# Designing an antibody against a DUF3168 domain-containing protein

How does an antibody grip a surface that offers so few large side chains? This site, on a DUF3168 domain-containing protein from Hyphomicrobiales, is mostly alanine, glycine and threonine, with a few charged residues among them. A binder has to fit that low relief while satisfying the polar groups it covers.

The target sequence: MTPSYDLQLQMRALLAGDATVTALVPAANIFDRHKSPEVFPKIVLGEHQEVGDDLTFDRNTTRVFSTLHVFTRDLGLGTANKIAGAVRKALVGKIMGYVDFRFESVHFQRDPDGETGHAILSFEALFWEPAE

The starting antibody Fv: VH: DVQLQESGPSLVKPSQTLSLTCSVTGDPDSVEVWSWIRKFPGNRLEYMGYVLDDDTPYYNPSLKSRISITRDTSKNQYYLDLNSVTTEDTATYYCANDNLDYWGQGTLVTVSA VL: DIVLTQSPATLSVTPGNSVSLSCRASQSILIDLHWYQQKSHESPRLLIKFANQLESGIPSRFSGSGSGTDFTLSINSVETEDFGMYFCQQSYDRPYTFGGGTKLEIK

Folding the sequences together gives this model.
Amino acid sequence: MTPSYDLQLQMRALLAGDATVTALVPAANIFDRHKSPEVFPKIVLGEHQEVGDDLTFDRNTTRVFSTLHVFTRDLGLGTANKIAGAVRKALVGKIMGYVDFRFESVHFQRDPDGETGHAILSFEALFWEPAE
Amino acid sequence: DVQLQESGPSLVKPSQTLSLTCSVTGDPDSVEVWSWIRKFPGNRLEYMGYVLDDDTPYYNPSLKSRISITRDTSKNQYYLDLNSVTTEDTATYYCANDNLDYWGQGTLVTVSA
Amino acid sequence: DIVLTQSPATLSVTPGNSVSLSCRASQSILIDLHWYQQKSHESPRLLIKFANQLESGIPSRFSGSGSGTDFTLSINSVETEDFGMYFCQQSYDRPYTFGGGTKLEIK
């Protein structure tokens, strides 16, 4: 199992197991693919990018960059903001098997259709591979 | 740890409103979703609904026009009101926390003329 | 609503033997299925969450398996304290629903 796939599985489990998240977004509306059903509100687990960390001497560490998308159809961005907050609380400090997992940023926007609220959350994790 | 306890009448007449209270002790701040569940004779369980910390409710569509779930944070209590009851609402009523891992002891409510 | 069908309705077993209880969902619920035990005059007690995660304080003779639509609760070497009702519950979509239950009784 790759670090990125393991991270995706953990993220889904933590979100589906968090009562505040699932009260705002049903577990059925948490998707792990870029093509997701037209239901709102929803969470889409985005792509993961693994990058070697040149800052360590032994080069046995990998940074994993992950995005998560929240989509809403209410007026304004209040619901997207509320869901983003719940998602951060459910994930930060809960991911296992990584040296460091942290929230990097959130960006709120309204998509070009004028109807979809959108939060883009970015996370970074440091994965340390034990010596072979 | 959190403890929950239901209280209210054990007998309600048809067409009246069933009102129950759930009191939360131990660690009430650890509960963010406040749920009601009922168990009918014959062991059928029904999730009735919840209320969030911001007073946003969710109600099972089967009950939506009759049910109200509210809370009083200053008393660490939350409430179930079920309007226009019939004998089919006879059940044991439970309150429970976020993920249904802590339940009250249950209170039997009989609806009878 | 997602319907959970539990079978058998009643299961008679001699203590020391092992049993399996079935829960089938009317649609895929991934792993969002939980198992509860309820003894006479008690509240439900969570045993297994998310199909196979044993809740803290629950004896290791309990285990869960399955995903999608078919789920199993297994009790290895049943003890006399294990008799009672067992319910499955899904948290995949609202309203959350419970199975009809399996009664585990002494043979």
């Amino acid at each position: 199992m790759t670090p990125s796939y393991d991270l995706q599985l953990q993220m889904r489990a933590l979100l589906a197991g968090d009562a505040t998240v699932t009260a705002l977004v049903p577990a059925a509306n948490i998707f792990d693919r870029h093509k997701s059903p037209e239901v709102f509100p929803k969470i889409v687990l985005g792509e993961h990018q693994e990058v070697g960390d040149d800052l360590t001497f032994d080069r046995n560490t990998t940074r994993v960059f992950s995005t998560l998308h929240v989509f809403t159809r209410d007026l304004g961005l209040g619901t997207a903001n509320k869901i983003a907050g719940a998602v951060r609380k459910a994930l930060v400090g809960k991911i296992m098997g990584y040296v460091d997992f942290r929230f990097e940023s959130v960006h709120f926007q309204r998509d070009p259709d004028g109807e979809t609220g959108h939060a883009i959350l970015s996370f970074e994790a440091l994965f340390w591979e034990p010596a072979e | 740890d959190v403890q929950l306890q239901e209280s209210g009448p054990s007998l309600v007449k048809p067409s009246q409103t069933l009102s129950l209270t759930c009191s939360v002790t131990g660690d009430p701040d650890s509960v963010e979703v406040w749920s009601w569940i009922r168990k009918f004779p014959g062991n059928r369980l029904e999730y009735m609904g919840y209320v969030l910390d911001d007073d946003t409710p969710y109600y099972n569509p089967s009950l939506k026009s009759r049910i109200s779930i509210t809370r009083d944070t200053s008393k660490n209590q939350y409430y179930l009101d079920l309007n226009s009851v019939t004998t089919e609402d006879t059940a044991t009523y439970y309150c429970a926390n976020d993920n249904l891992d802590y339940w009250g002891q249950g209170t039997l409510v009989t609806v009878s003329a | 609503d997602i319907v959970l069908t539990q079978s058998p309705a009643t299961l008679s077993v001699t203590p020391g033997n092992s049993v399996s209880l079935s829960c089938r969902a009317s649609q895929s619920i991934l792993i969002d299925l939980h198992w509860y035990q309820q003894k006479s005059h008690e509240s439900p007690r969570l045993l297994i969450k998310f199909a196979n995660q044993l809740e803290s304080g629950i004896p290791s003779r309990f285990s869960g398996s399955g995903s999608g639509t078919d789920f199993t609760l297994s009790i290895n070497s049943v003890e006399t304290e294990d008799f009672g009702m067992y319910f499955c519950q899904q948290s995949y979509d609202r309203p959350y629903t419970f199975g009809g239950g399996t009664k585990l009784e002494i043979k």

Every structure and binding effect here is predicted by computation, not measured. Antibody residues are marked VH or VL, unmarked residues belong to the target, and numbering runs sequentially along each chain. Each design is compared with the parent sequence, the best one so far.

Design 1. What VH D54A with VL Y96W does, basically, is cut predicted binding sharply. In the parent, VH D54 forms a salt bridge with K82, while VL Y96 only grazes T22. The variant has no reliable pose, so the lost charge and the larger ring both remain suspects.

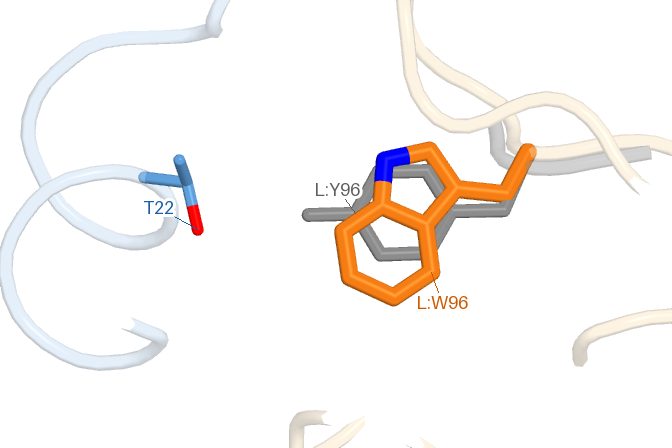
VL Y96W near T22, overlaid on the parent pose, with the old side chain gray, the new one orange and target residues blue. Dashes in these pictures mark polar contacts in a single prediction; the text follows the consensus of the predictions, so the two can differ.

Design 2. Against the parent sequence, the VH D98V and VL D32Y variant loses heavily on predicted affinity. VH D98 rests against A19, and VL D32 pairs with R12. Tyrosine cannot supply that negative charge, which may help explain why no dependable complex emerges.

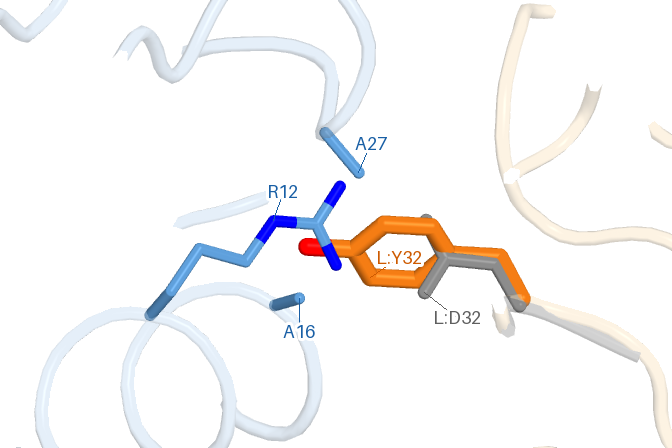
VL D32Y overlaid on the parent pose, with R12, A16 and A27.

Design 3. Under VL D32W and VL S91L, predicted affinity goes far down. The R12 salt bridge again loses its acid, and leucine replaces a small serine that just brushes A27. Crowding is plausible too, but the new contacts are too uncertain to read.

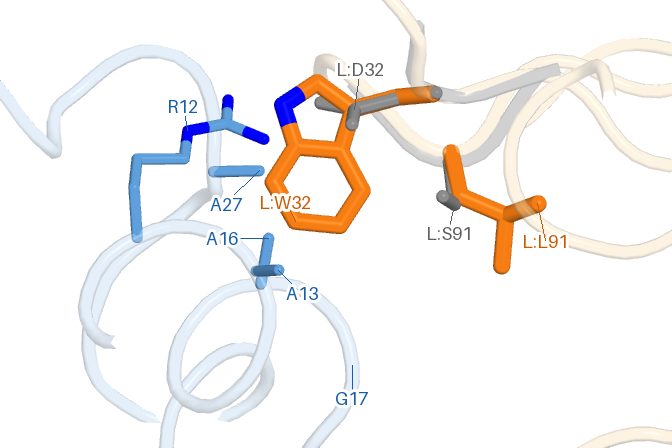
VL D32W and S91L overlaid on the parent pose, with R12, A13, A16, G17 and A27.

Design 4. Incorporating VL F50D and VL Y92R is expected to reduce affinity greatly. VL F50 lies over A16 and G17, a flat patch suited to a ring. VL Y92 covers A27 and A28 and hydrogen bonds to them, backbone to backbone. Charges probably suit these nonpolar spots poorly, and the variant finds no settled pose.

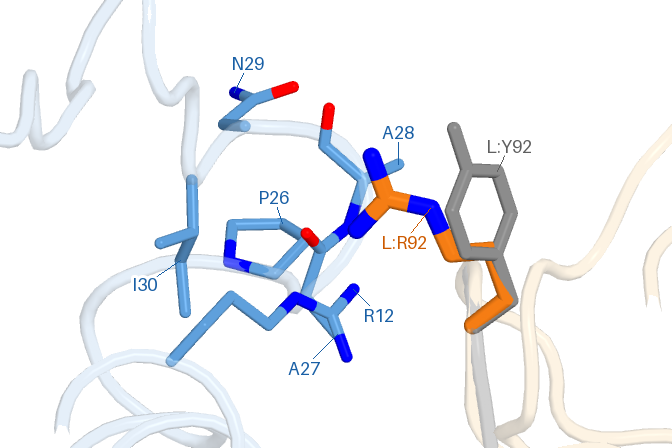
VL Y92R overlaid on the parent pose, with R12, P26, A27, A28, N29 and I30.

Design 5. The variant with VH L52M and VH P57I shows a predicted affinity gain. In CDR-H2, leucine touches only A23, whereas the flexible methionine reaches T20, A23 and L24. VL R94 also gains contact with P26. VH 57 makes no lasting target contact as either residue, though removing proline could let the loop adjust. Neither edit can claim the gain alone, and both enter the parent sequence.

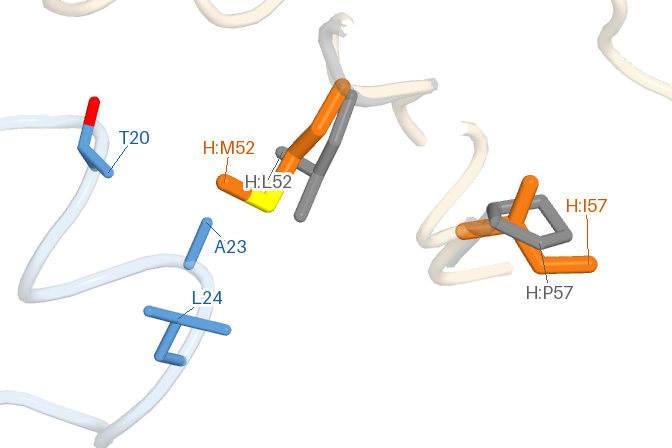
VH L52M and P57I, with T20, A23 and L24.

Design 6. What VH M52F with VL S91R does is weaken modelled binding severely. A rigid ring replaces the methionine lying across T20, A23 and L24, and a long cation replaces the serine beside A27. Either might be hard to accommodate, and no trustworthy pose settles the question.

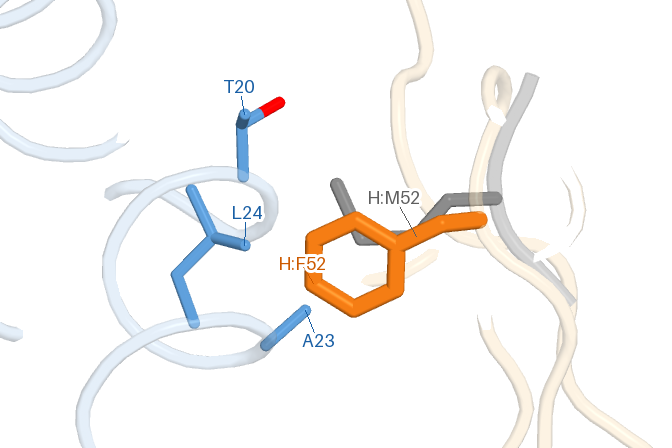
VH M52F overlaid on the parent pose, with T20, A23 and L24.

Design 7. Against the parent, the VL D32S and VL S91Y variant loses badly on computed affinity. Serine is small and polar but cannot form a salt bridge with R12, and tyrosine adds bulk near A27. Either could account for the lack of a stable placement.

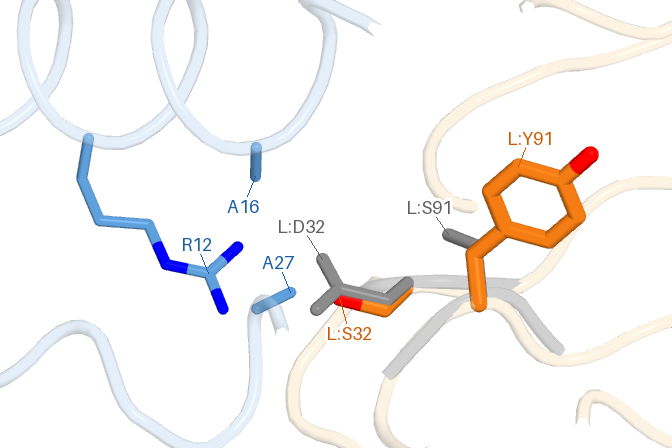
VL S91Y and D32S overlaid on the parent pose, with R12, A16 and A27.

Design 8. Under VH V33P and VL Y96I, predicted affinity falls steeply. VH V33 makes a nonpolar contact with A19, and proline may distort its loop, CDR-H1. VL Y96 hardly reaches T22, though its ring could support neighbouring loops. With the pose uncertain, both ideas are inferences.

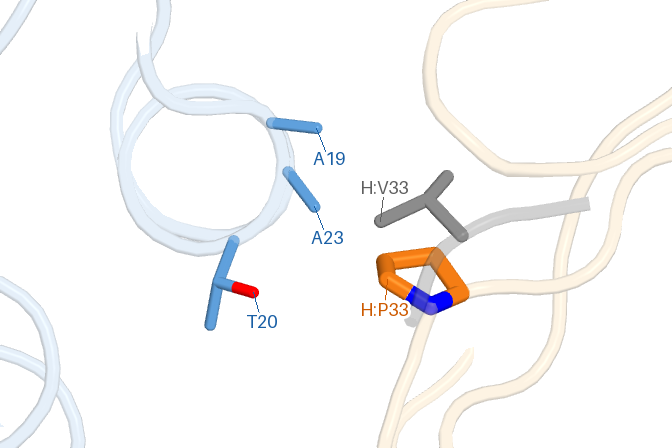
VH V33P, with A19, T20 and A23.

Design 9. Incorporating VH N99Q and VL Y92P brings a large predicted loss. In this parent, VH N99 hydrogen bonds to the G17 backbone, and VL Y92 holds A28 through packing and a backbone hydrogen bond. Glutamine may overreach, while proline removes a ring and constrains CDR-L3. No clear binding mode remains.

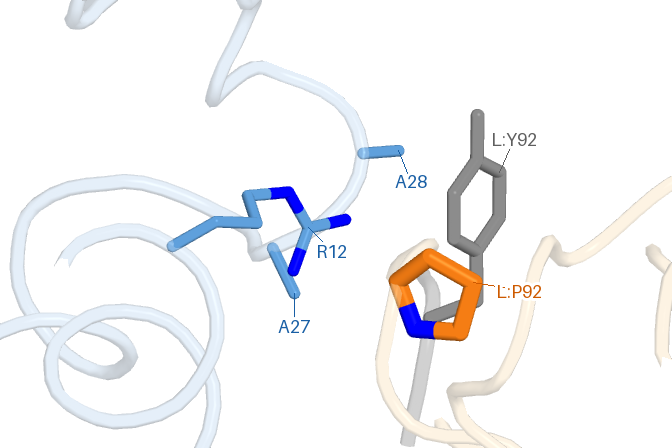
VL Y92P, with R12, A27 and A28.

Design 10. For VL S91G with VL Y92H, predicted affinity is far lower. Glycine may loosen the loop beside A27, and histidine offers A28 a smaller, more polar ring. Even these modest edits leave no convincing pose.

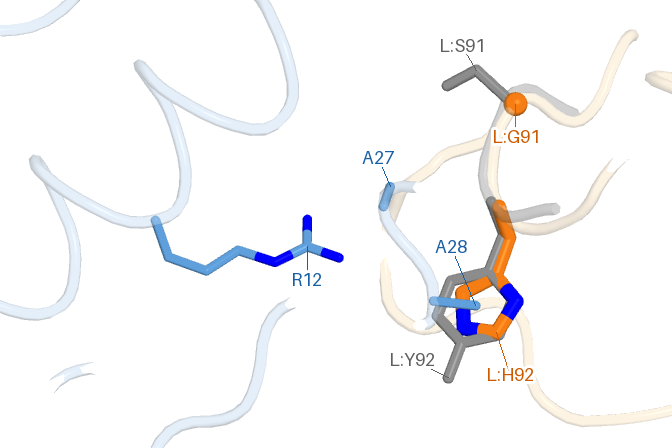
VL Y92H and S91G overlaid on the parent pose, with R12, A27 and A28.

Design 11. What VL D32T with VL Y92T does is reduce predicted binding drastically. The edits remove both the charge facing R12 and the ring against A28. Threonine presumably replaces neither well, although the uncertain complex cannot show which matters more.

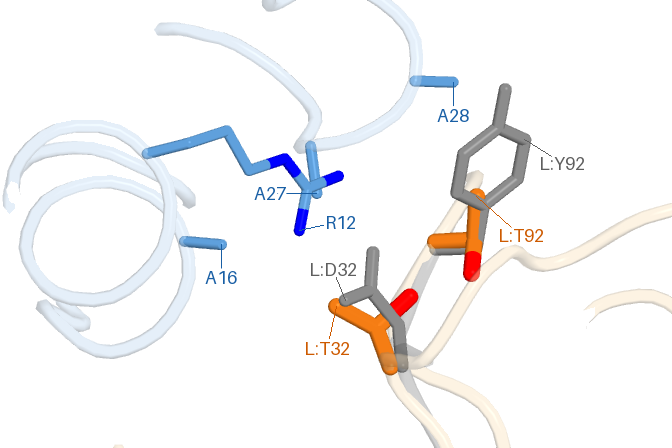
VL Y92T and D32T overlaid on the parent pose, with R12, A16, A27 and A28.

Design 12. Against the parent, the VH Y50D and VL Y92N variant loses by a wide margin on predicted affinity. VH Y50 both leans on A23 and hydrogen bonds to its backbone, while VL Y92 holds A28. Short polar residues probably cover these alanines poorly, and no firm pose appears.

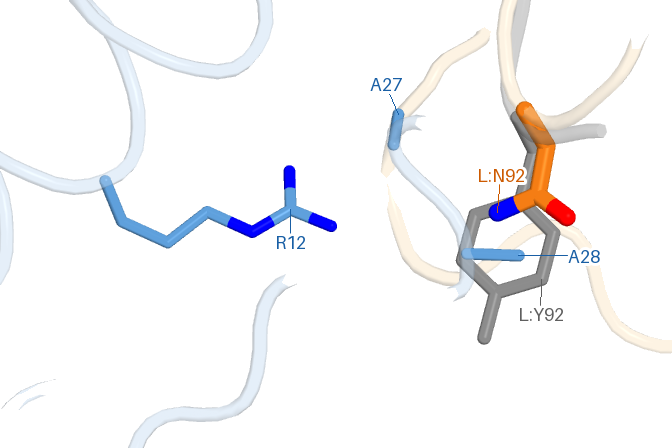
VL Y92N, with R12, A27 and A28.

Design 13. Under VH M52L and VH D54P, predicted affinity goes up. The restored leucine keeps contact with T20, A23 and L24, so that reach does not require methionine. Proline makes no lasting target contact, but VH D53 takes over the K82 salt bridge, and VH T56 settles against A23 and L24. VL R94 loses its hydrogen bond to the A23 backbone. Proline may favor a useful loop shape, though its effect is not isolated. Both edits carry forward.

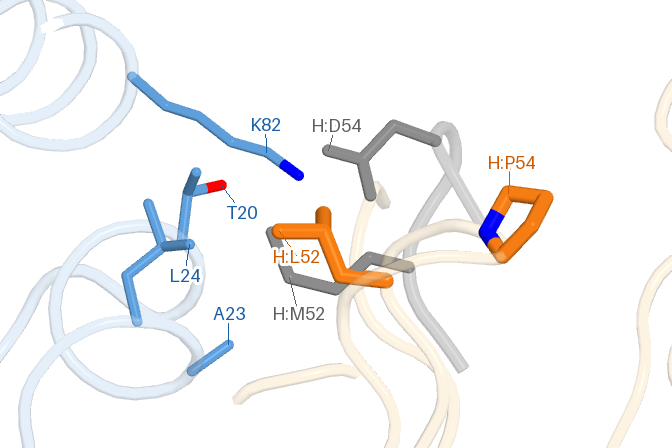
VH M52L and D54P, with T20, A23, L24 and K82.

Design 14. Incorporating VH L52P and VH T56Y is predicted to reduce affinity substantially. Proline keeps only A23 of leucine's three partners. Tyrosine keeps L24 but gives up threonine's A23 contact and hydrogen bond to K82. VH E32 loses its hydrogen bond to T20 and salt bridge with K89, and VH V33 leaves A19. New contacts from VH W34 to A19 and from VL R94 to the T22 and A23 backbones apparently cannot compensate.

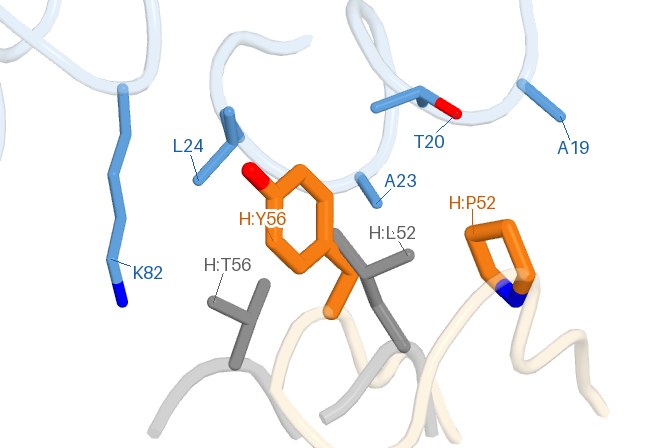
VH T56Y and L52P, with A19, T20, A23, L24 and K82.

Design 15. The variant with VH D98H and VL D32F shows a large predicted loss, with no reliable pose. Rings replace the acids at A19 and R12. Every replacement of VL D32, small or large, has fared badly, which suggests its charge matters, although each came with a second edit.

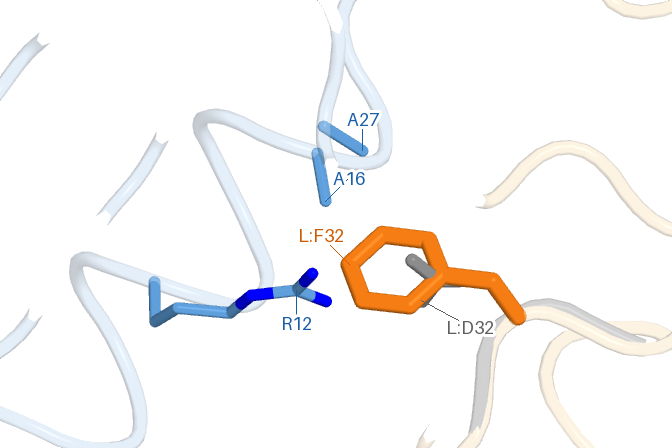
VL D32F overlaid on the parent pose, with R12, A16 and A27.

Design 16. What VH V33A with VH Y50M does, basically, is leave predicted binding about where it was. Alanine still touches A19, and methionine still covers A23, without tyrosine's hydrogen bond. VH N99 gains packing and a backbone hydrogen bond at A19, and VL R94 bonds to the T22 backbone. These may offset the lost contacts of VH E32 with T20, VH D98 with A19 and VL R94 with P26. The parent stays.

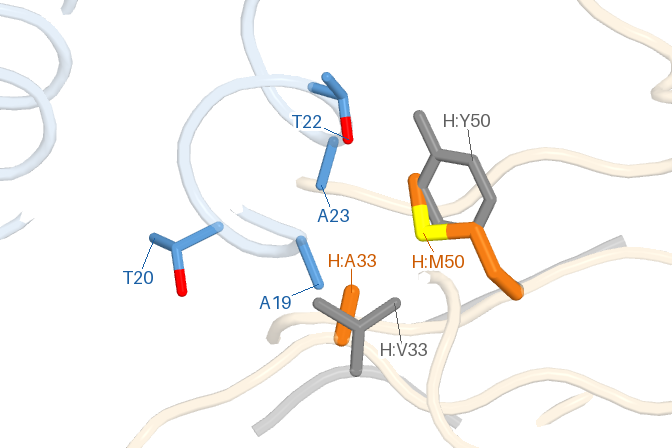
VH V33A and Y50M, with A19, T20, T22 and A23.

Design 17. Against the parent, the VH W34L and VL D93N variant wins on predicted affinity. VH 34 has no consistent target contact before or after, and asparagine at VL 93 touches A28 as aspartate did. VH N99 gains packing on A19, but VH E32 moves near the like-charged D18. These contacts do not clearly explain the gain. Both edits are kept.

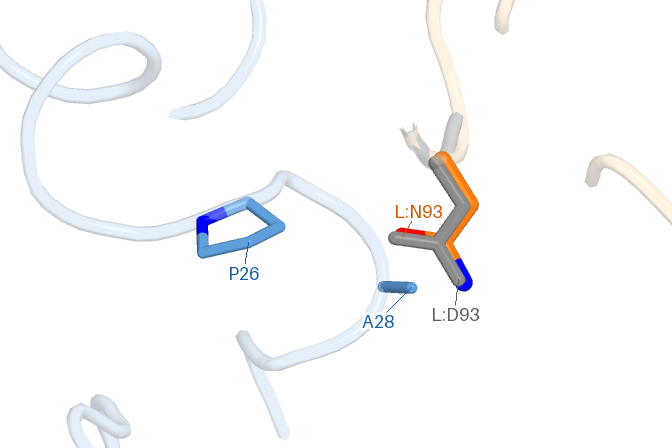
VL D93N, with P26 and A28.

Design 17 is the best overall, with a confidently modelled interface and far better predicted binding than the start. It carries VH W34L, D54P and P57I, plus VL D93N.

The final sequence: VH: DVQLQESGPSLVKPSQTLSLTCSVTGDPDSVEVLSWIRKFPGNRLEYMGYVLDPDTIYYNPSLKSRISITRDTSKNQYYLDLNSVTTEDTATYYCANDNLDYWGQGTLVTVSA VL: DIVLTQSPATLSVTPGNSVSLSCRASQSILIDLHWYQQKSHESPRLLIKFANQLESGIPSRFSGSGSGTDFTLSINSVETEDFGMYFCQQSYNRPYTFGGGTKLEIK

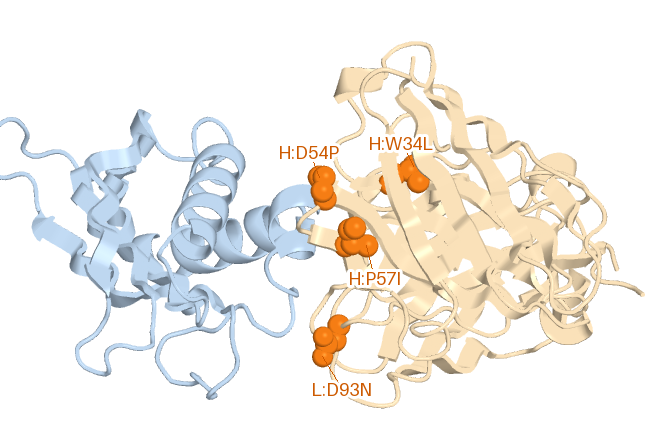
The final complex, with the target pale blue, the antibody pale orange and side chains that differ from the start as orange spheres.

So what does this target want? The predictions favor acids facing its positive charges: VL D32 at R12, VH D53 at K82 and VH E32 at K89, though the last also sits near D18. Over the small residues they favor nonpolar cover, from VL F50 at A16 and G17, VL Y92 at A27 and A28, and VH L52 across T20, A23 and L24. Compact polar side chains complete the fit, with VH T56 bonding to K82 and VH N99 to the G17 backbone. VH 33 and 50 appear to tolerate other nonpolar residues.

The predictions argue against removing the acid at VL 32 or replacing VL S91, VL Y92 or the rings at VL 50 and 96. Proline depends on position, appearing in a gain at VH 54 but in losses at VH 33, VH 52 and VL 92. Because all edits came in pairs, these preferences remain inferences.